A proline in a loop of the haloacid dehalogenase-like hydrolase from Flavobacteriaceae sits at the centre of this target site, touched by both chains of an antibody Fv. All structures and changes in binding described here come from computation, not experiment.

Target sequence: MKISFDFDSTLSEPEMQELALKFISKGVDVSVTTSRREKMQGLNFSNEDLFEVTDKLGINRDKVVFTNFNPKYQYLKDFDMHFDDDEVEINDINNFPIKCIGFFFEPKVNTNLEKQY

Starting antibody: VH: QVQLQESGPGLVKPSETLSLTCTVSGGSLSGNIWSWIRQPPGKGLEWIGYIKVGVATTYNPSLRSRVTISVDTSKNQFSLKLSSVTAADTAVYYCARLRTDTVNDEDGEEIWGQGTMVTVSS VL: DIQMTQSPSSLSASVGDRVTITCQASQDVGDYLNWYQQKPGKAPKLLIYDADKLETGVPSRFSGSGSGTDFTFTISSLQPEDIATYYCQQLGSLPLTFGLGTKVDIK

Numbering runs sequentially along each chain and follows no antibody scheme. The proline is target Pro97, in a stretch from Ile93 to Ile101, and target Tyr73, Gln74, Lys77 and Asp78 form an adjoining patch. Each trial alters the parent sequence, meaning the best design so far.

Q: Heavy-chain Asp101 in CDR-H3 grazes target Lys99. What comes of changing aspartate 101 to asparagine?

A: The modelled interaction gets stronger, and the replacement is kept. Asn101 rests against target Lys77, hydrogen-bonds to Asp78 and makes a backbone hydrogen bond to Lys99. Light-chain Asp31 also gains a salt bridge to target Lys77. Removing a negative charge near Asp78 probably relieves repulsion.

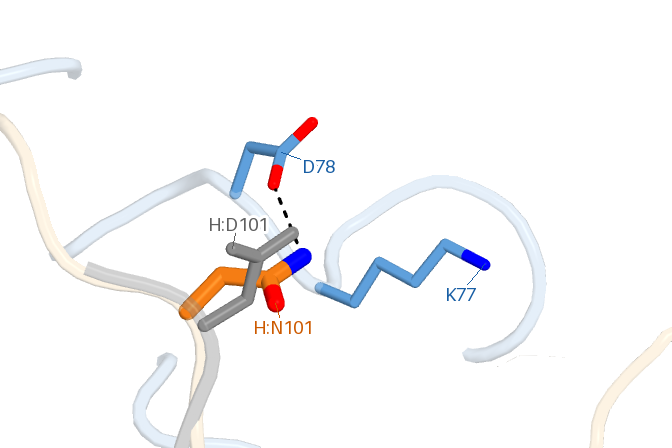
Heavy-chain aspartate 101 (gray) to asparagine (orange), with target Lys77 and Asp78 (blue). Only one of the repeated predictions is pictured each time, with dashes for its possible hydrogen bonds; the description keeps to bonds found in a majority of the models.

Q: Heavy-chain Ile33 in CDR-H1 lies against target Pro97 and Ile98, while light-chain Ser93 in CDR-L3 skims target Phe96. How does isoleucine 33 to tryptophan fare alongside serine 93 to valine?

A: The modelled interaction gets much weaker, so neither is kept. No reliable complex is predicted, leaving no contacts to inspect, though tryptophan may be too bulky here.

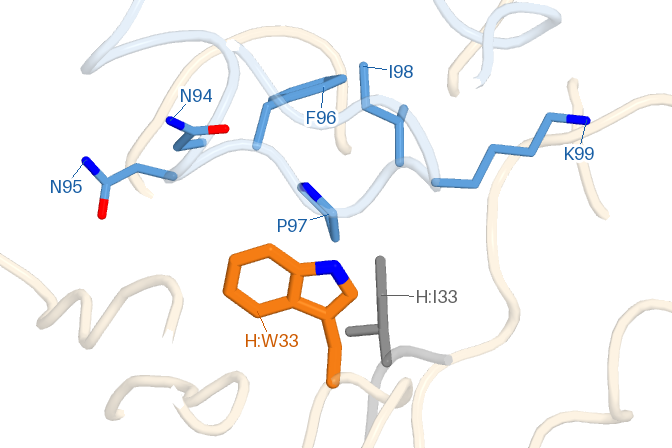
Heavy-chain isoleucine 33 to tryptophan, near target Pro97 and Ile98.

Q: In CDR-L1, light-chain Gly30 has no lasting contact, while Tyr32 touches target Gln74, Lys77 and Phe96 and hydrogen-bonds to the Tyr73 and Gln74 backbone. What about glycine 30 to leucine with tyrosine 32 to phenylalanine?

A: The pair strengthens the modelled interaction and enters the parent sequence. Leu30 reaches target Gln74, and Phe32 stays against target Lys77 and Phe96 without the hydrogen bonds. Added nonpolar contact may help, but this trial cannot divide the credit.

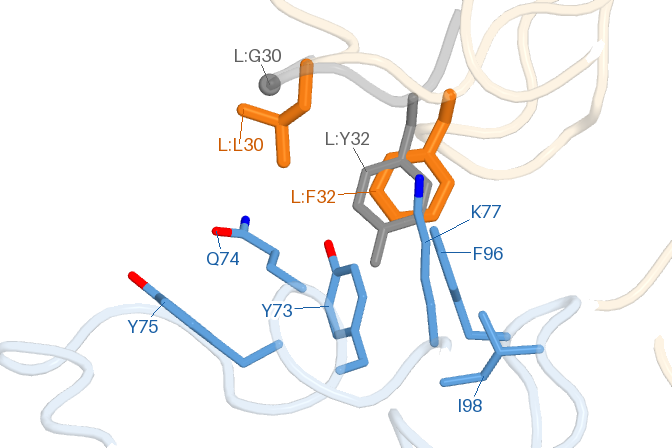
Light-chain glycine 30 to leucine and tyrosine 32 to phenylalanine, with target Gln74, Lys77 and Phe96.

Q: Heavy-chain Thr58 in CDR-H2 hydrogen-bonds to target Asn95, which light-chain Leu94 in CDR-L3 only brushes. What follows from threonine 58 to glutamine and leucine 94 to lysine?

A: The modelled interaction weakens, and both are dropped. Gln58 still bonds to target Asn95 and Lys94 remains marginal, so the contacts do not explain the loss.

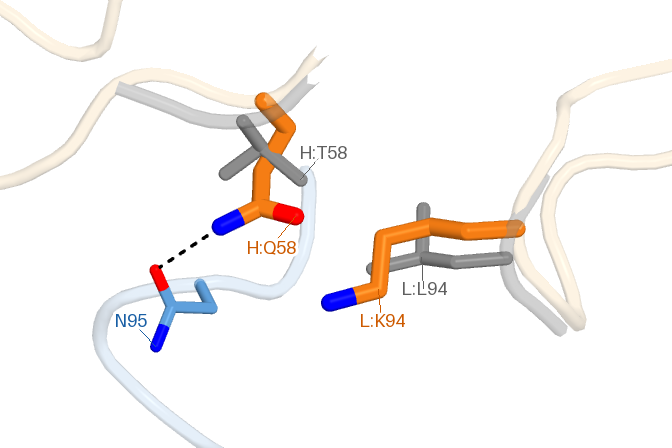
Heavy-chain threonine 58 to glutamine and light-chain leucine 94 to lysine, beside target Asn95.

Q: Heavy-chain Thr102 in CDR-H3 just reaches target Lys99. What does threonine 102 to serine do?

A: The modelled interaction is about the same, and threonine stays. Serine makes no lasting contact, suggesting that the lost methyl group contributes little.

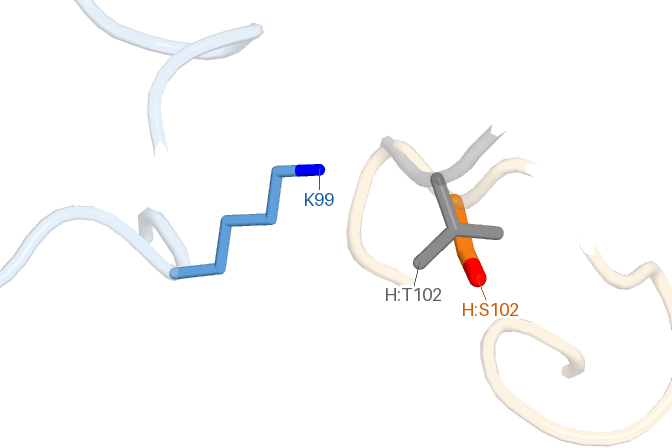
Heavy-chain threonine 102 to serine, with target Lys99.

Q: Heavy-chain Ile33 meets target Pro97 and Ile98, and heavy-chain Val55 in CDR-H2 meets target Asn94 and Ile101. What about isoleucine 33 to tyrosine plus valine 55 to tyrosine?

A: The modelled interaction becomes far weaker, and the parent sequence stands. The antibody cannot be placed with confidence. Either ring might crowd a space suited to a smaller, branched side chain.

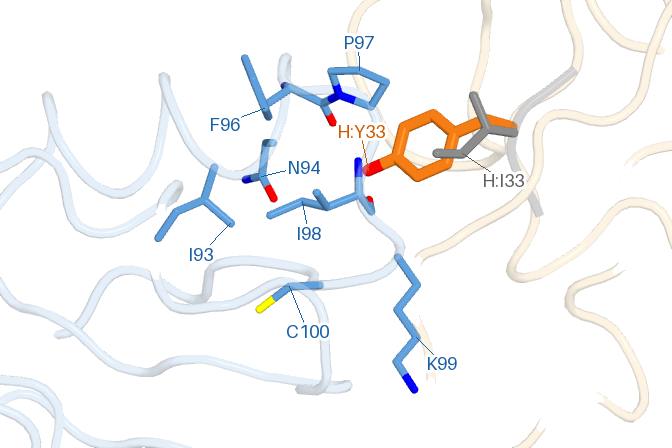
Heavy-chain isoleucine 33 to tyrosine, overlaid on the parent's pose near target Pro97 and Ile98.

Q: Heavy-chain Tyr50 in CDR-H2 touches target Pro97 and hydrogen-bonds to the Asn95 backbone, while light-chain Leu94 grazes that asparagine. How do tyrosine 50 to tryptophan and leucine 94 to proline fare?

A: They greatly weaken the modelled interaction and are discarded. Trp50 covers target Asn95, Phe96 and Pro97 but lacks the hydrogen bond, and Pro94 hardly engages. Heavy-chain Lys52 also loses its bond to target Asn94, so the pair may disturb the fit along the backbone.

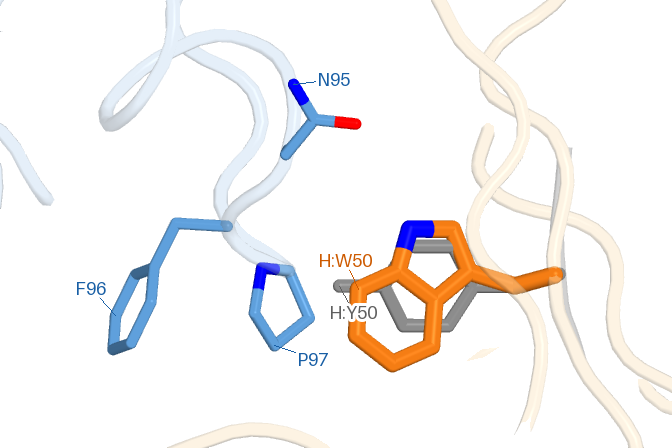
Heavy-chain tyrosine 50 to tryptophan, with target Asn95, Phe96 and Pro97.

Q: Heavy-chain Lys52 in CDR-H2 hydrogen-bonds to the backbone of target Ile93, Asn94, Phe96, Ile98 and Cys100. Heavy-chain Thr58 bonds to target Asn95, and heavy-chain Asn101 to target Asp78 and Lys99. What happens with lysine 52 to phenylalanine, threonine 58 to leucine and asparagine 101 to isoleucine?

A: A much weaker modelled interaction rules the set out. No dependable arrangement emerges, plausibly because none of the new side chains can supply the old hydrogen bonds.

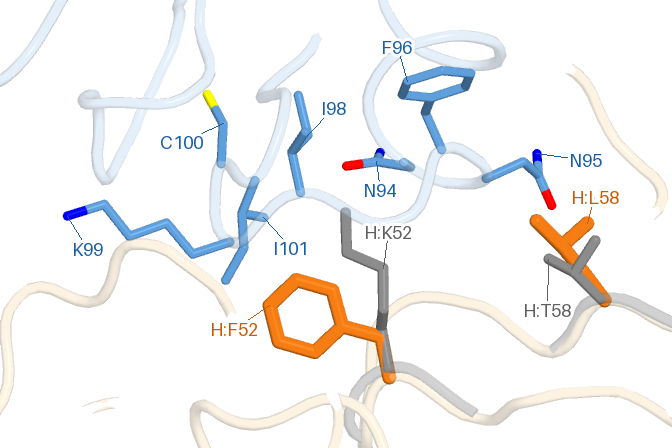
Heavy-chain lysine 52 to phenylalanine and threonine 58 to leucine, overlaid on the parent's pose near target Asn94, Asn95 and Ile98.

Q: Heavy-chain Thr57 in CDR-H2 skims target Asn95. Light-chain Phe32 touches target Phe96 and Lys77, and light-chain Asp50 in CDR-L2 salt-bridges that lysine. What about threonine 57 to serine, phenylalanine 32 to histidine and aspartate 50 to leucine?

A: The modelled interaction weakens sharply, and none is retained. Ser57 remains peripheral, His32 scarcely reaches target Lys77, and Leu50 touches it without pairing its charge. Heavy-chain Asn101 also loses its bond to target Asp78. Poorer surroundings for Lys77 are a likely cause.

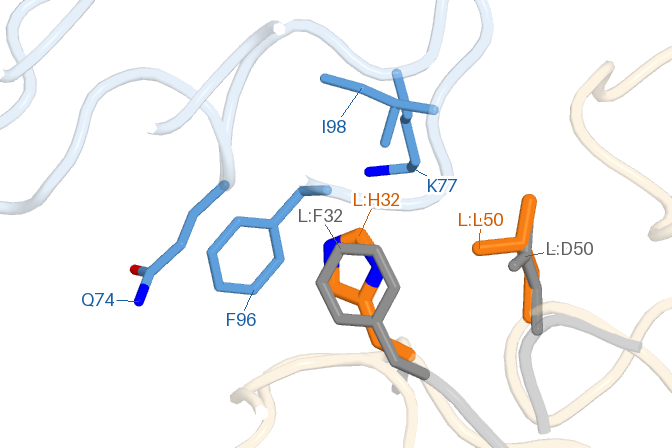
Light-chain phenylalanine 32 to histidine and aspartate 50 to leucine, near target Lys77 and Phe96.

Q: Heavy-chain Ile33 and Tyr50 both contact target Pro97, with the tyrosine also bonding to the Asn95 backbone. What results from isoleucine 33 to leucine and tyrosine 50 to aspartate?

A: The modelled interaction gets weaker, leaving the parent sequence unchanged. Leu33 preserves contact with target Pro97 and Ile98, whereas Asp50 loses the bond and only grazes the proline. The missing ring may be responsible, though neither replacement is tested alone.

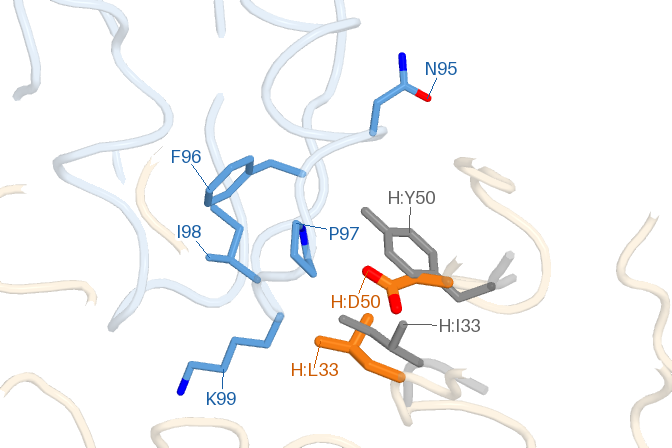
Heavy-chain isoleucine 33 to leucine and tyrosine 50 to aspartate, with target Asn95, Pro97 and Ile98.

Q: Heavy-chain Leu98 in CDR-H3 and light-chain Leu96 in CDR-L3 each brush target Pro97. What do leucine 98 to valine and leucine 96 to proline bring?

A: They bring a weaker modelled interaction and are set aside. Val98 still grazes the target proline, while light-chain Pro96 loses touch. Despite new contacts to target Phe96 elsewhere, the smaller residues may support the pocket less well.

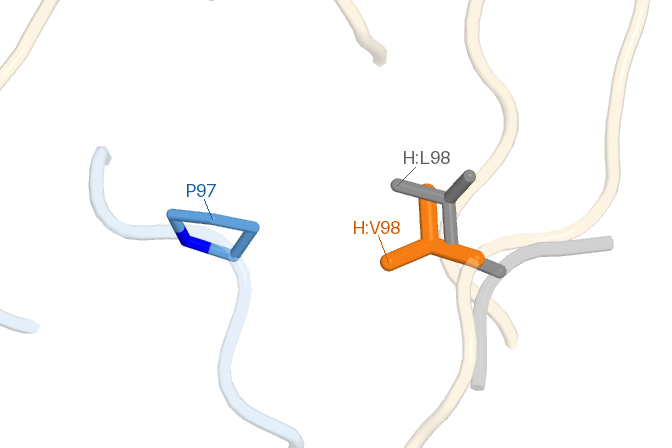
Heavy-chain leucine 98 to valine, beside target Pro97.

Q: Heavy-chain Thr100 in CDR-H3 leans on target Lys99. What is the effect of threonine 100 to valine?

A: The modelled interaction holds roughly steady, and the replacement is not adopted. Similarly shaped valine makes the same contact, so the hydroxyl seems dispensable.

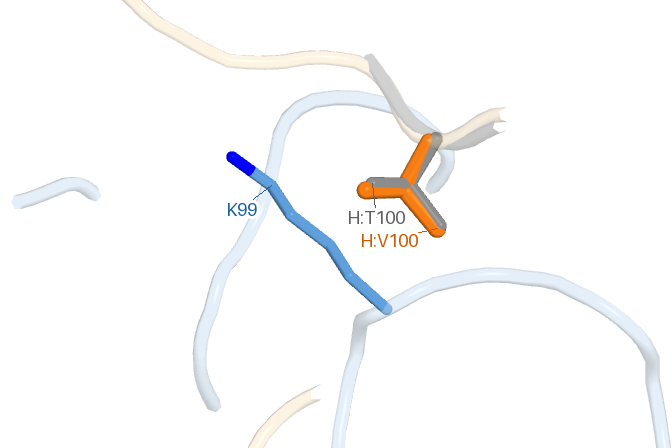
Heavy-chain threonine 100 to valine, with target Lys99.

Q: Heavy-chain Thr100 touches target Lys99, heavy-chain Asn104 in CDR-H3 has no regular partner, and light-chain Leu91 in CDR-L3 skims target Phe96 and Pro97. What about threonine 100 to valine, asparagine 104 to aspartate and leucine 91 to tryptophan?

A: The modelled interaction grows stronger, and all three carry forward. Trp91 spreads across target Lys77, Phe96, Pro97 and Ile98, while Val100 keeps its contact and Asp104 makes none. The broad ring probably fills spare space, although its effect is not isolated.

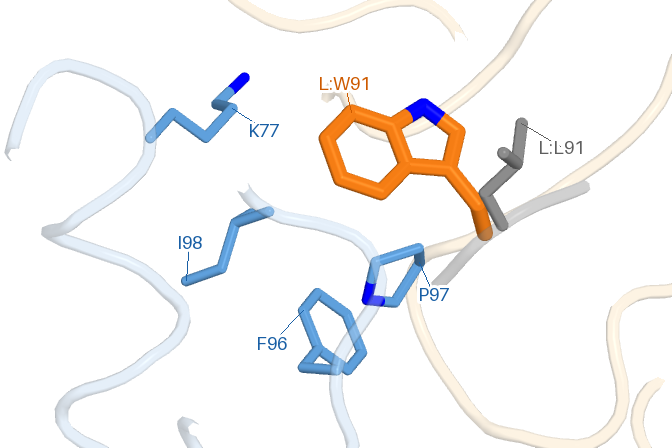
Light-chain leucine 91 to tryptophan, with target Lys77, Phe96, Pro97 and Ile98.

Q: Heavy-chain Ile33 rests on target Pro97 and Ile98, and light-chain Asp31 in CDR-L1 salt-bridges target Lys77. How do isoleucine 33 to threonine and aspartate 31 to leucine fare?

A: The modelled interaction is far weaker, so both are rejected. Neither new residue holds a contact, and heavy-chain Asn101 loses its hydrogen bonds. Light-chain Lys53 now lies near target Lys77, so repulsion may compound the losses.

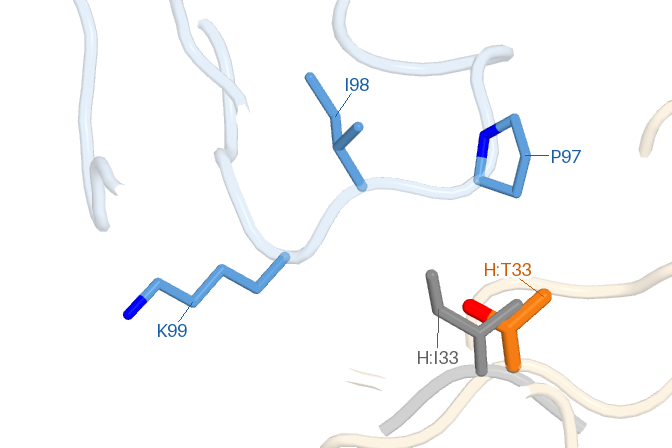
Heavy-chain isoleucine 33 to threonine, with target Pro97, Ile98 and Lys99.

Q: Light-chain Phe32 now touches target Gln74, Lys77 and Phe96. What happens on reverting phenylalanine 32 to tyrosine?

A: The modelled interaction weakens, and phenylalanine stays. Tyr32 retains those contacts and adds a hydrogen bond to the target Gln74 backbone, but light-chain Asp50 sits less snugly against target Lys77. The bond may not repay the cost of stripping water from the hydroxyl.

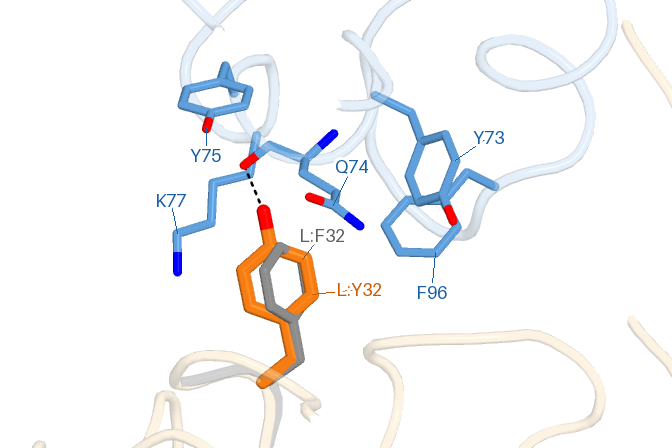
Light-chain phenylalanine 32 to tyrosine, near target Gln74, Lys77 and Phe96.

Q: Heavy-chain Asn101 bonds to target Asp78 and Lys99, while light-chain Leu30 and Asp31 engage target Gln74 and Lys77, respectively. What follows from asparagine 101 to aspartate, leucine 30 to tyrosine and aspartate 31 to glycine?

A: The modelled interaction gets much weaker, and none is kept. Tyr30 still meets target Gln74, but Gly31 forfeits the salt bridge. Asp101 forms its own bridge to target Lys77 yet loses the bond to Asp78, where repulsion may return.

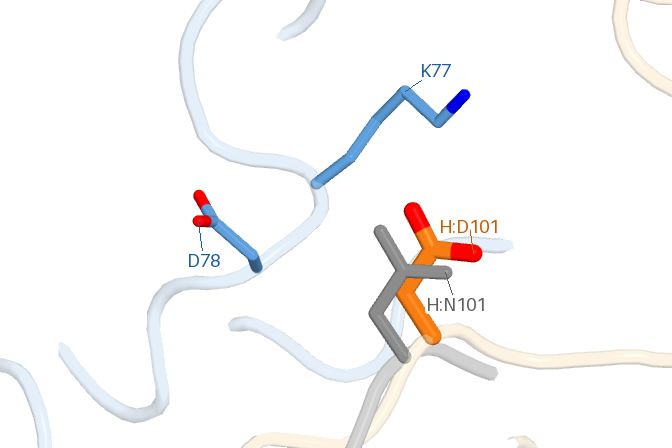
Heavy-chain asparagine 101 to aspartate, with target Lys77 and Asp78.

Q: Heavy-chain Lys52 bonds to the target backbone around Pro97, and heavy-chain Val100 touches target Lys99. What about lysine 52 to glutamine with valine 100 to aspartate?

A: The modelled interaction weakens greatly, and the parent sequence remains. Gln52 merely brushes target Ile98, Lys99 and Ile101, and heavy-chain Asn101 loses its hydrogen bonds. Asp100 gains a salt bridge to target Lys99, apparently too little to offset the vanished backbone network.

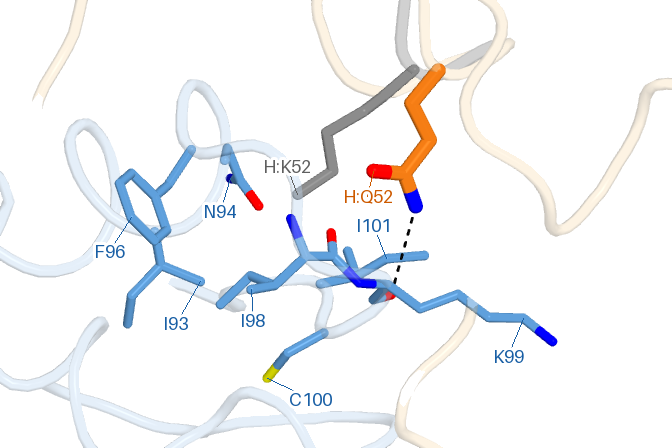
Heavy-chain lysine 52 to glutamine, with target Ile93, Asn94, Phe96, Ile98 and Cys100.

The best design overall is: VH: QVQLQESGPGLVKPSETLSLTCTVSGGSLSGNIWSWIRQPPGKGLEWIGYIKVGVATTYNPSLRSRVTISVDTSKNQFSLKLSSVTAADTAVYYCARLRVNTVDDEDGEEIWGQGTMVTVSS VL: DIQMTQSPSSLSASVGDRVTITCQASQDVLDFLNWYQQKPGKAPKLLIYDADKLETGVPSRFSGSGSGTDFTFTISSLQPEDIATYYCQQWGSLPLTFGLGTKVDIK

It carries heavy-chain Val100, Asn101 and Asp104 with light-chain Leu30, Phe32 and Trp91. Its modelled interaction is far stronger than the starting antibody's, and its interface is confidently predicted.

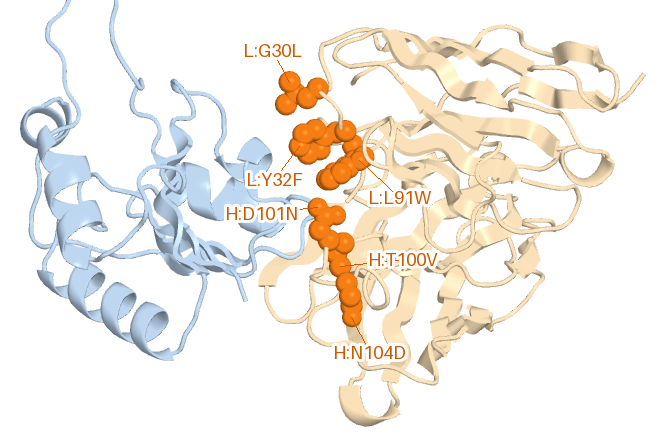
The final complex, with the target pale blue, the antibody pale orange and the replaced side chains as orange spheres.

Around target Pro97, the predictions favor a lysine at heavy-chain 52 to bond with the backbone, a medium-sized aliphatic residue such as isoleucine at heavy-chain 33, and heavy-chain Tyr50 and Thr58 to hydrogen-bond with target Asn95. Around target Lys77 and Phe96, they favor a broad aromatic ring at light-chain 91, phenylalanine over tyrosine at light-chain 32, and acidic light-chain Asp31 and Asp50. Beside target Asp78, they prefer neutral asparagine at heavy-chain 101.

They disfavor large rings at heavy-chain 33, a negative charge at heavy-chain 101, and giving up either the heavy-chain Lys52 network or the light-chain salt bridges to target Lys77. Of these preferences, only those at heavy-chain 101 and light-chain 32 rest on single replacements, and the others are inferred from combinations.